Client: The target is odorant-binding protein 13 from Ditrysia: MCWKQFLFIVFICGSHALSRQQLRKTGNIMKKSCMGKIKDVTEEQVAAATIGQFIEDKNVMCYLACIYQLSGLVKNGKFSYDAAIKQVDIMYPPDMKEAFKQSVTNCKGIADKYKDLCEVAFYITRCIYEDNPSNFVV

The starting binder is a nanobody, numbered sequentially along its chain: DVQLVESGGGLVQPGGSLRLSCAASESAISKYVMAWYRQGPGEQRELVAVITYDGITAYADSVKGRFTISRDNAKNMVYLLMSNLRPEDTAVYYCNRNFRGPWGQGTQVTVSS

Consultant: Every structure and outcome here reflects a computed view of the interface, not a laboratory measurement.

Client: The first mutant has p.Ile56Leu in CDR2 and p.Arg100Tyr in CDR3. Ile56 rests on the target's Gln69, and Arg100 on its Ile90. True or false: these mutations weaken predicted binding.

Consultant: False, predicted binding is far stronger, making this the best design so far. Leu56 reaches the target's Lys37, Gln69 and Leu70, while Tyr100 lies against its Lys86 and Ile90. An aromatic ring plausibly suits that spot better than a positive charge near lysine, though the mutations' effects are not separated.

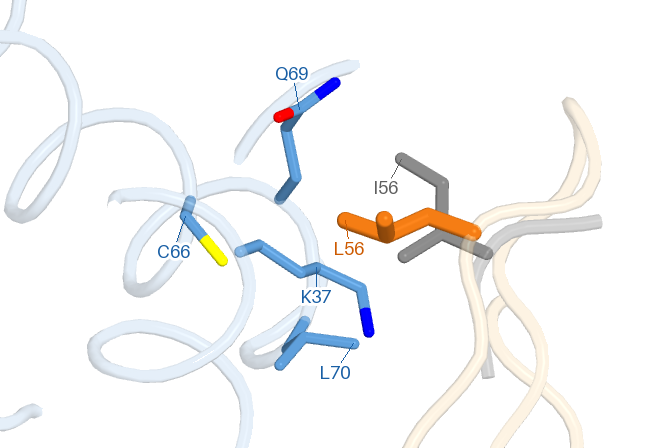
Close-up of p.Ile56Leu near target Lys37, Cys66, Gln69 and Leu70, with the old side chain gray, the new one orange and target residues blue. Each close-up shows one of several predicted models, with close polar atoms joined by dashes; the text follows the consensus of the predictions, so the two can differ.

Client: Take p.Asp54Met in CDR2 with p.Asn98Ser, p.Phe99Tyr and p.Tyr100Phe in CDR3. Asp54 grazes the target's Gln69, and Asn98 its Gly72 and Gln87; Phe99 sits on its Met30 and Ser71, and Tyr100 on its Lys86 and Ile90. Do these impair binding?

Consultant: Yes, predicted binding is impaired, so they are dropped. Met54 and Ser98 find no lasting contact. Tyr99 adds the target's Thr26 and a hydrogen bond to its Leu70 backbone, while Phe100 trades Lys86 for Met91. These mixed changes reveal no clear culprit.

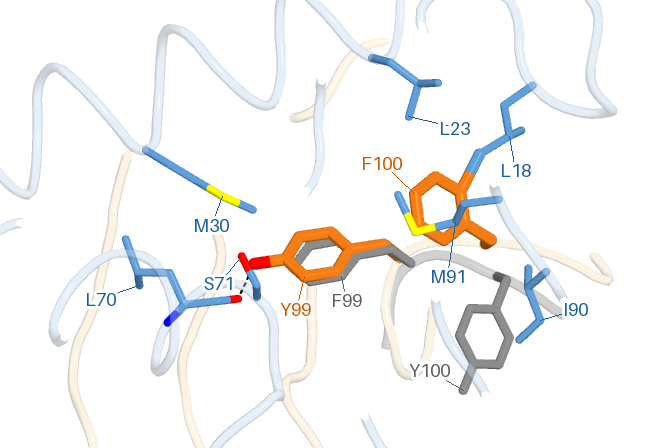
Close-up of p.Phe99Tyr and p.Tyr100Phe with target Met30, Leu70, Ser71, Ile90 and Met91.

Client: In CDR2, Thr52 touches the target's Leu70, and Leu56 its Lys37, Gln69 and Leu70. Is complex formation favoured or disfavoured by p.Thr52Ser with p.Leu56Ile?

Consultant: Neither; the prediction is about the same, and neither mutation is kept. Ser52 only brushes the target's Gln69, while Ile56 retains leucine's partners. Either isomer seems to fit, hinting that Tyr100 drove the earlier gain.

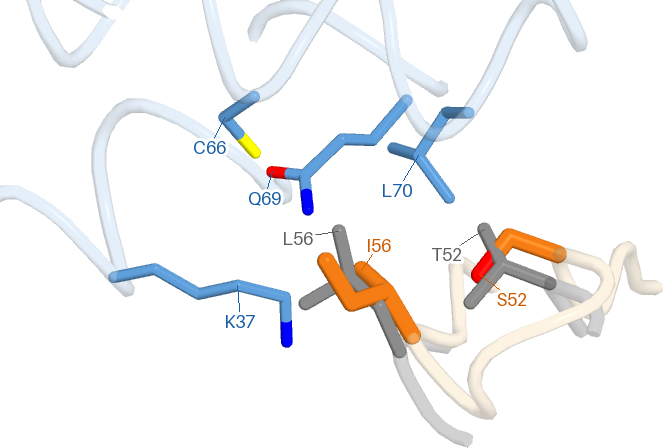
Close-up of p.Leu56Ile and p.Thr52Ser with target Lys37, Cys66, Gln69 and Leu70.

Client: Val50 in CDR2 scarcely reaches the target's Leu70, and Phe99 rests on its Met30 and Ser71. Choose a label for p.Val50Leu with p.Phe99Ile: beneficial, detrimental or neutral.

Consultant: Neutral in the prediction, so the best design so far stands. Leu50 settles against the target's Leu70, but Ile99 merely skims its Leu18, Met30 and Ser71. A gain and a loss may be cancelling.

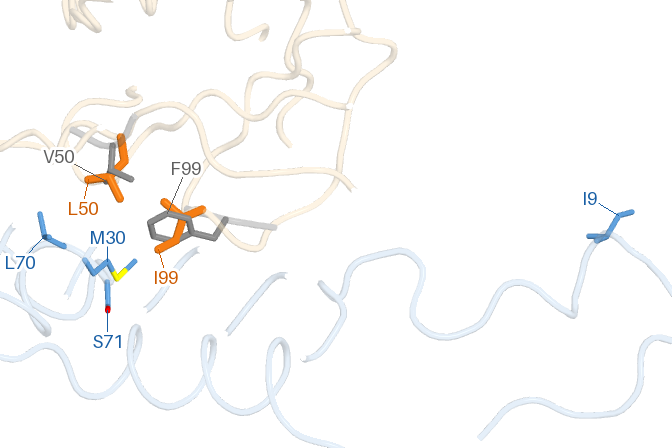
Close-up of p.Phe99Ile and p.Val50Leu with target Met30, Leu70 and Ser71.

Client: Now pair p.Val50Leu with p.Asn98Leu. Val50 has that faint contact with the target's Leu70, and Asn98 grazes its Gly72 and Gln87. Is this bad news for binding?

Consultant: No, it's good news: predicted binding improves, and both are carried forward. Leu50 meets the target's Met30 and Leu70, Leu98 lightly touches the same patch, and the binder's Phe99 gains the target's Leu23 and Thr26. Together the leucines probably fill out a water-excluding core against these helices.

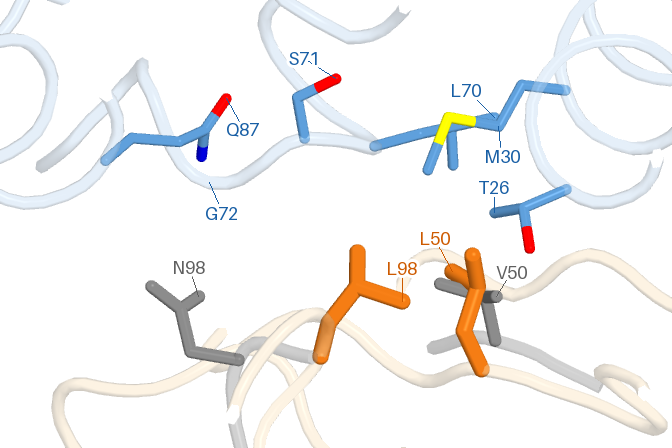
Close-up of p.Asn98Leu and p.Val50Leu with target Thr26, Met30, Leu70 and Ser71.

Client: Thr57 in CDR2 brushes the target's Ser33 and Leu70, while Phe99 now covers its Leu23, Thr26, Met30, Gln87 and Met91. Do p.Thr57Phe and p.Phe99Val push affinity up or down?

Consultant: Far down in the prediction, so both are discarded. Phe57 makes a backbone hydrogen bond to the target's Lys37, but Val99 holds only its Gln87, and the binder's Tyr37 loses the target's Leu18. Valine is probably too short to replace the ring, though Phe57 may share the blame.

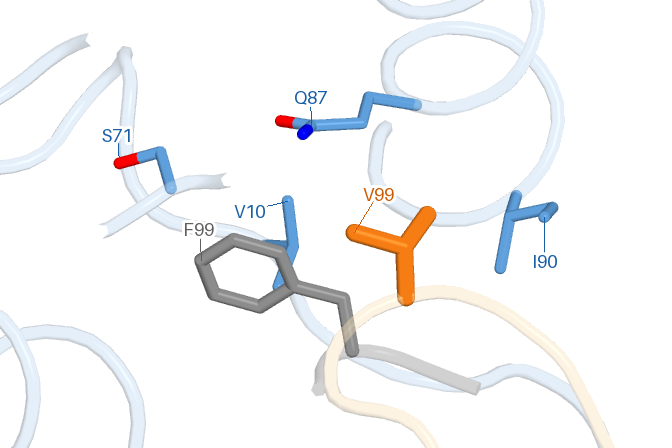
Close-up of p.Phe99Val with target Ser71, Gln87 and Ile90, the old binder superimposed on the new pose.

Client: Consider p.Leu50Pro, p.Tyr53Glu and p.Leu56Ile in CDR2, plus p.Leu98Tyr. Leu50 and Leu56 share the target's Leu70, with Leu50 also on its Met30. Tyr53 touches its Lys75 and hydrogen-bonds to its Val74 backbone, and Leu98 skims the core patch. True or false: this mutant binds more weakly.

Consultant: True, it is predicted to be far weaker and is set aside. The binder docks differently: Pro50 and Ile56 move to the target's Ile29, Glu53 forms a salt bridge with its Lys37, and Tyr98 hydrogen-bonds to its Thr26. Proline may distort the strand supporting CDR2, but the shifted pose obscures individual effects.

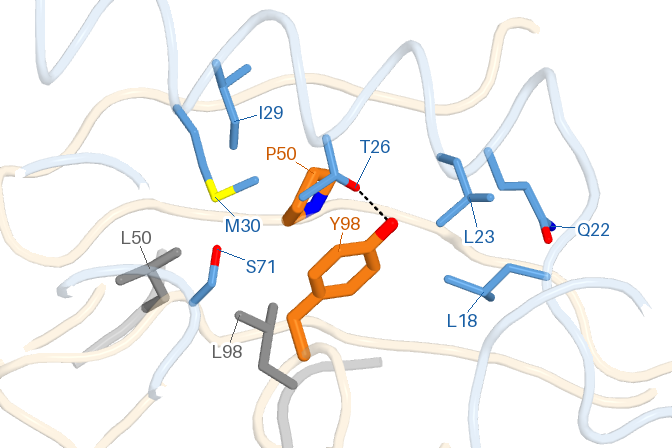
Close-up of p.Leu98Tyr and p.Leu50Pro with target Leu18, Thr26, Ile29 and Met30.

Client: Leu56 leans on the target's Leu70, and Tyr100 on its Ile90. Does p.Leu56Phe with p.Tyr100Ser impair binding?

Consultant: Yes, modelled binding suffers, and neither is retained. Phe56 touches the target's Gln69 instead, Ser100 hardly reaches its His16 and Ile90, and the binder's Leu50 loses Leu70. Less nonpolar cover over Leu70 and Ile90 is a likely reason.

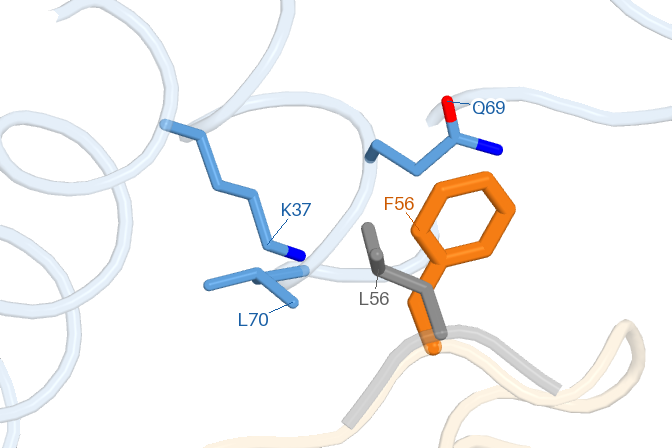
Close-up of p.Leu56Phe with target Lys37, Gln69 and Leu70.

Client: Leu50 sits on the target's Met30 and Leu70, and Phe99 spans its Leu23, Thr26, Met30, Gln87 and Met91. Is the complex favoured or disfavoured by p.Leu50Met with p.Phe99Val?

Consultant: Strongly disfavoured in the prediction, so the best design so far is unchanged. Met50 keeps leucine's partners, while Val99 touches the target's Gln87, Ile90 and Met91 but loses its Leu23, Thr26 and Met30. Suspicion again falls on valine. Ile99 was tolerated earlier, but in a design where the ring had less contact to lose.

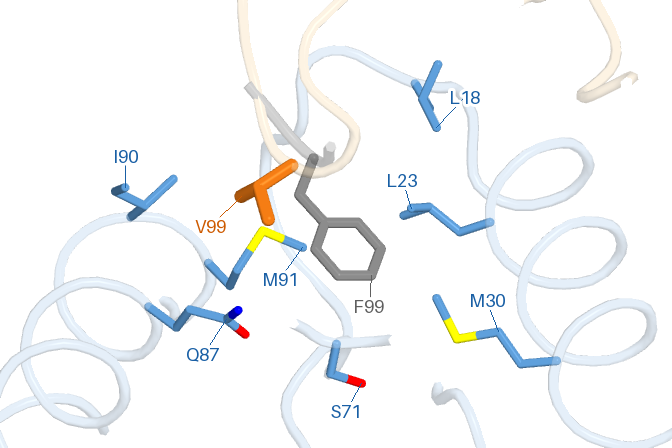
Close-up of p.Phe99Val with target Leu23, Met30, Gln87, Ile90 and Met91.

Client: Take p.Lys31Asp and p.Val33Ser in CDR1, with p.Thr52Ser and p.Tyr53Ser. Lys31 lies near the target's like-charged Lys86, and Val33 grazes its Leu70, Ser71 and Gly72. Thr52 touches its Leu70, and Tyr53 its Val74 and Lys75. Beneficial, detrimental or neutral?

Consultant: Beneficial by prediction, and this becomes the best design so far. Asp31 forms a salt bridge with the target's Lys75, and Ser33 hydrogen-bonds to the backbone of its Leu70 and Gly72. Ser52 and Ser53 make only light contact, while the binder's Asp54 gains a hydrogen bond to the target's Gln69. Replacing repulsion with attraction and satisfying exposed backbone both plausibly help, though neither is isolated.

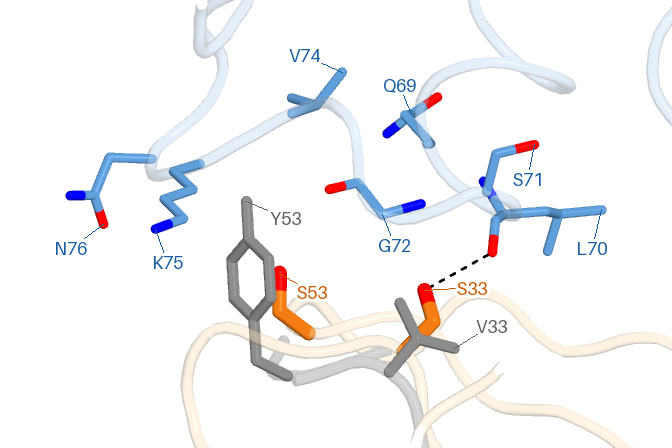
Close-up of p.Val33Ser and p.Tyr53Ser with target Leu70, Gly72, Val74 and Lys75.

Client: Leu56 now nestles among the target's Lys37, Cys66, Gln69 and Leu70, and Gly101 in CDR3 grazes its His16. Are p.Leu56Ile and p.Gly101Thr bad news?

Consultant: Neither good nor bad in the prediction, and they are not adopted. Ile56 keeps those partners except Cys66, and Thr101 just brushes the target's Leu18. Position 56 again seems to accept either isomer, while 101 appears peripheral.

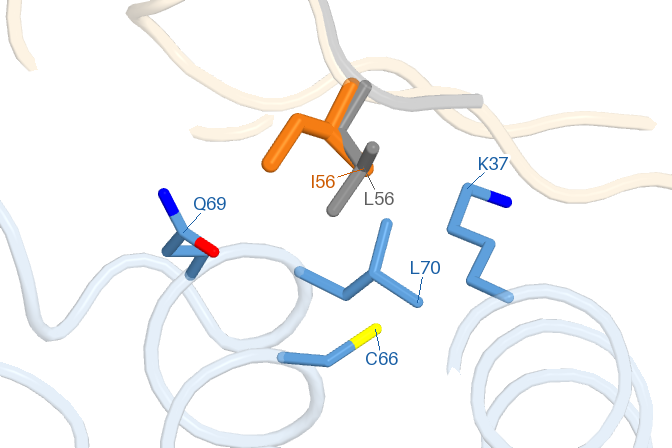
Close-up of p.Leu56Ile with target Lys37, Cys66, Gln69 and Leu70.

Client: Tyr32 in CDR1 hydrogen-bonds to the target's Lys86, and Ala58 in CDR2 touches its Leu70. Which way do p.Tyr32Phe and p.Ala58Pro push affinity?

Consultant: Down, as computed, so both are left behind. Phe32 lacks the hydroxyl and has no stable partner. Pro58 touches the target's Ser33 and Leu70, but the binder's Ser33 loses its bond to the target's Gly72, and Leu50 slips off Met30. The missing hydroxyl, proline's rigid backbone or both could be responsible.

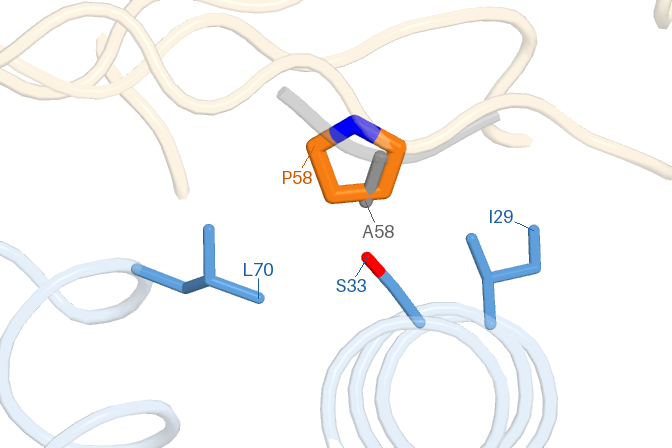
Close-up of p.Ala58Pro with target Ile29, Ser33 and Leu70.

Client: Consider p.Asp31Glu, p.Leu50Lys, p.Ser52Ala and, in CDR3, p.Pro102Ala. Asp31 pairs with the target's Lys75, and Leu50 covers its Met30 and Leu70. Ser52 skims its Gln69 and Leu70, and Pro102 its His16. True or false: these weaken binding.

Consultant: True, the prediction is far worse, and none is kept. No reliable arrangement of the complex emerges, so new contacts cannot be assigned. Burying the charge of Lys50 in a nonpolar patch is a plausible cause, but only a guess.

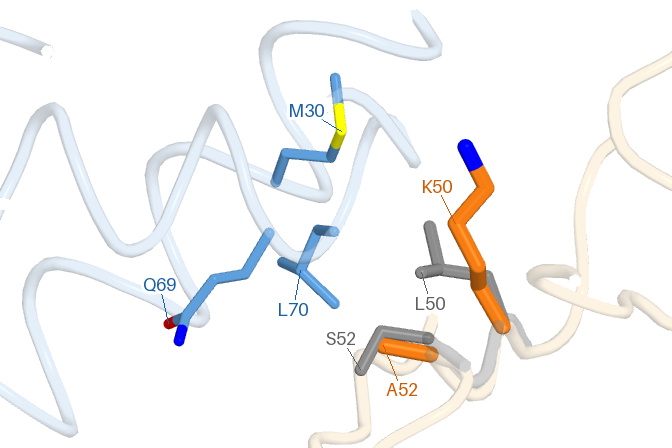
Close-up of p.Leu50Lys and p.Ser52Ala with target Met30, Gln69 and Leu70.

Client: Thr57 makes backbone hydrogen bonds to the target's Ser33 and Lys37, and Phe99 lies against its Leu23, Thr26, Ser71, Gln87 and Met91. Do p.Thr57Leu and p.Phe99Tyr impair binding?

Consultant: No, predicted binding is essentially intact, and the best design so far stays. Leu57 keeps the bond to the target's Ser33, which needs no particular side chain. Tyr99 holds most of phenylalanine's partners, trading Ser71 for Leu18, so either ring seems to serve.

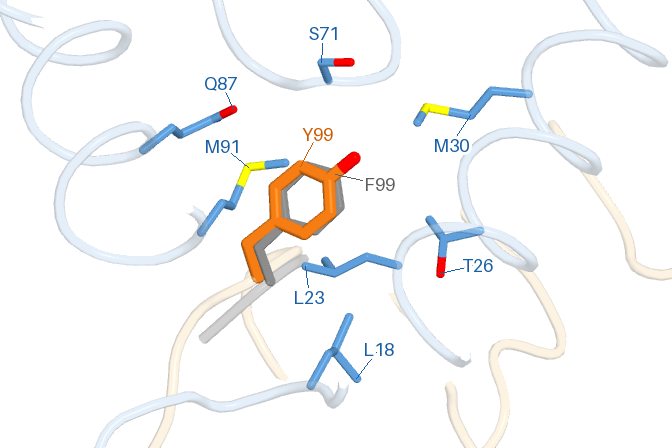
Close-up of p.Phe99Tyr with target Leu18, Leu23, Thr26, Gln87 and Met91.

Client: Take p.Ser52Leu, p.Leu98Thr, p.Phe99Tyr and p.Gly101Ser. Ser52 grazes the target's Gln69 and Leu70, Leu98 rests on its Ser71, Phe99 spans its Leu23 to Met91 patch, and Gly101 brushes its His16. Is the complex favoured or disfavoured?

Consultant: Heavily disfavoured in the prediction, with no trustworthy docking, so these are dropped. Tyr99 and a change at 101 were each tolerated before. That points tentatively to crowding by Leu52 or lost nonpolar bulk at 98.

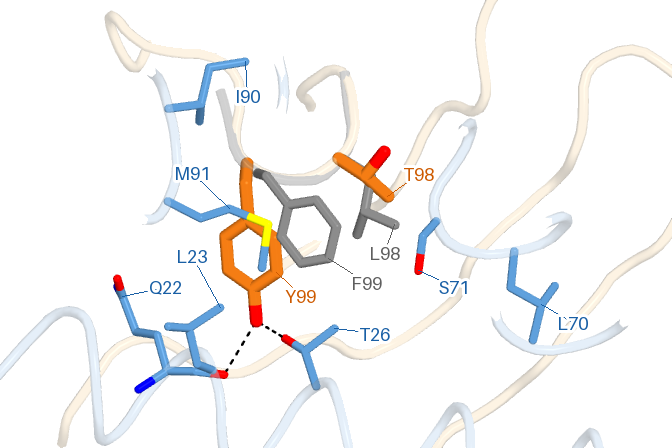
Close-up of p.Phe99Tyr and p.Leu98Thr with target Leu23, Thr26, Leu70, Ser71 and Met91.

Client: Which design is best overall?

Consultant: The one carrying p.Lys31Asp, p.Val33Ser, p.Val50Leu, p.Thr52Ser, p.Tyr53Ser, p.Ile56Leu, p.Asn98Leu and p.Arg100Tyr. It is predicted to bind far better than the start, with a confidently modelled interface: DVQLVESGGGLVQPGGSLRLSCAASESAISDYSMAWYRQGPGEQRELVALISSDGLTAYADSVKGRFTISRDNAKNMVYLLMSNLRPEDTAVYYCNRLFYGPWGQGTQVTVSS

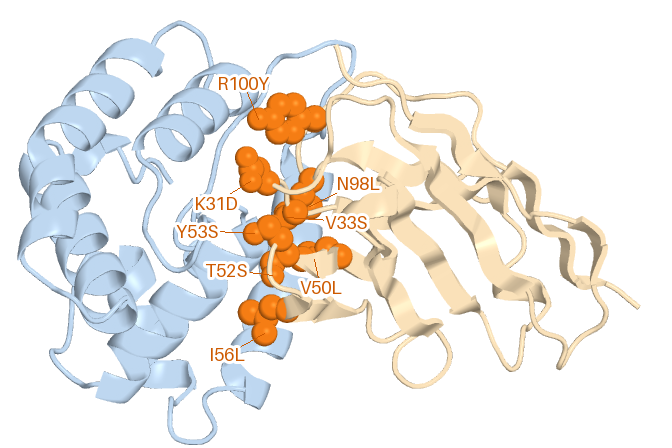
The whole final complex, with the target pale blue, the binder pale orange and side chains that differ from the start as orange spheres.

Client: What does this target want from a binder?

Consultant: The predictions favour a nonpolar core with polar edges. The binder's Leu50, Leu or Ile at 56, and Ala58 surround the target's Leu70, with Leu98 against its Ser71. Phe or Tyr at 99 spans the target's Leu23, Thr26, Gln87 and Met91, and Tyr100 covers its Ile90.

At the edges, they favour Asp31 facing the target's Lys75, Tyr32 bonding to its Lys86, Ser33 to its Leu70 and Gly72 backbone, and Asp54 to its Gln69, with small residues at 52 and 53. In the framework, Tyr37 and Trp103 hold the target's Leu18, Leu47 its Thr26 and Ile29, and Asp61 its Lys32.

They argue against valine at 99 and, less firmly, positive charge at 31, 50 or 100, proline at 50 or 58, bulk at 52, and small polar residues at 98 or 100. Because the mutations came in groups, each of these preferences remains an inference.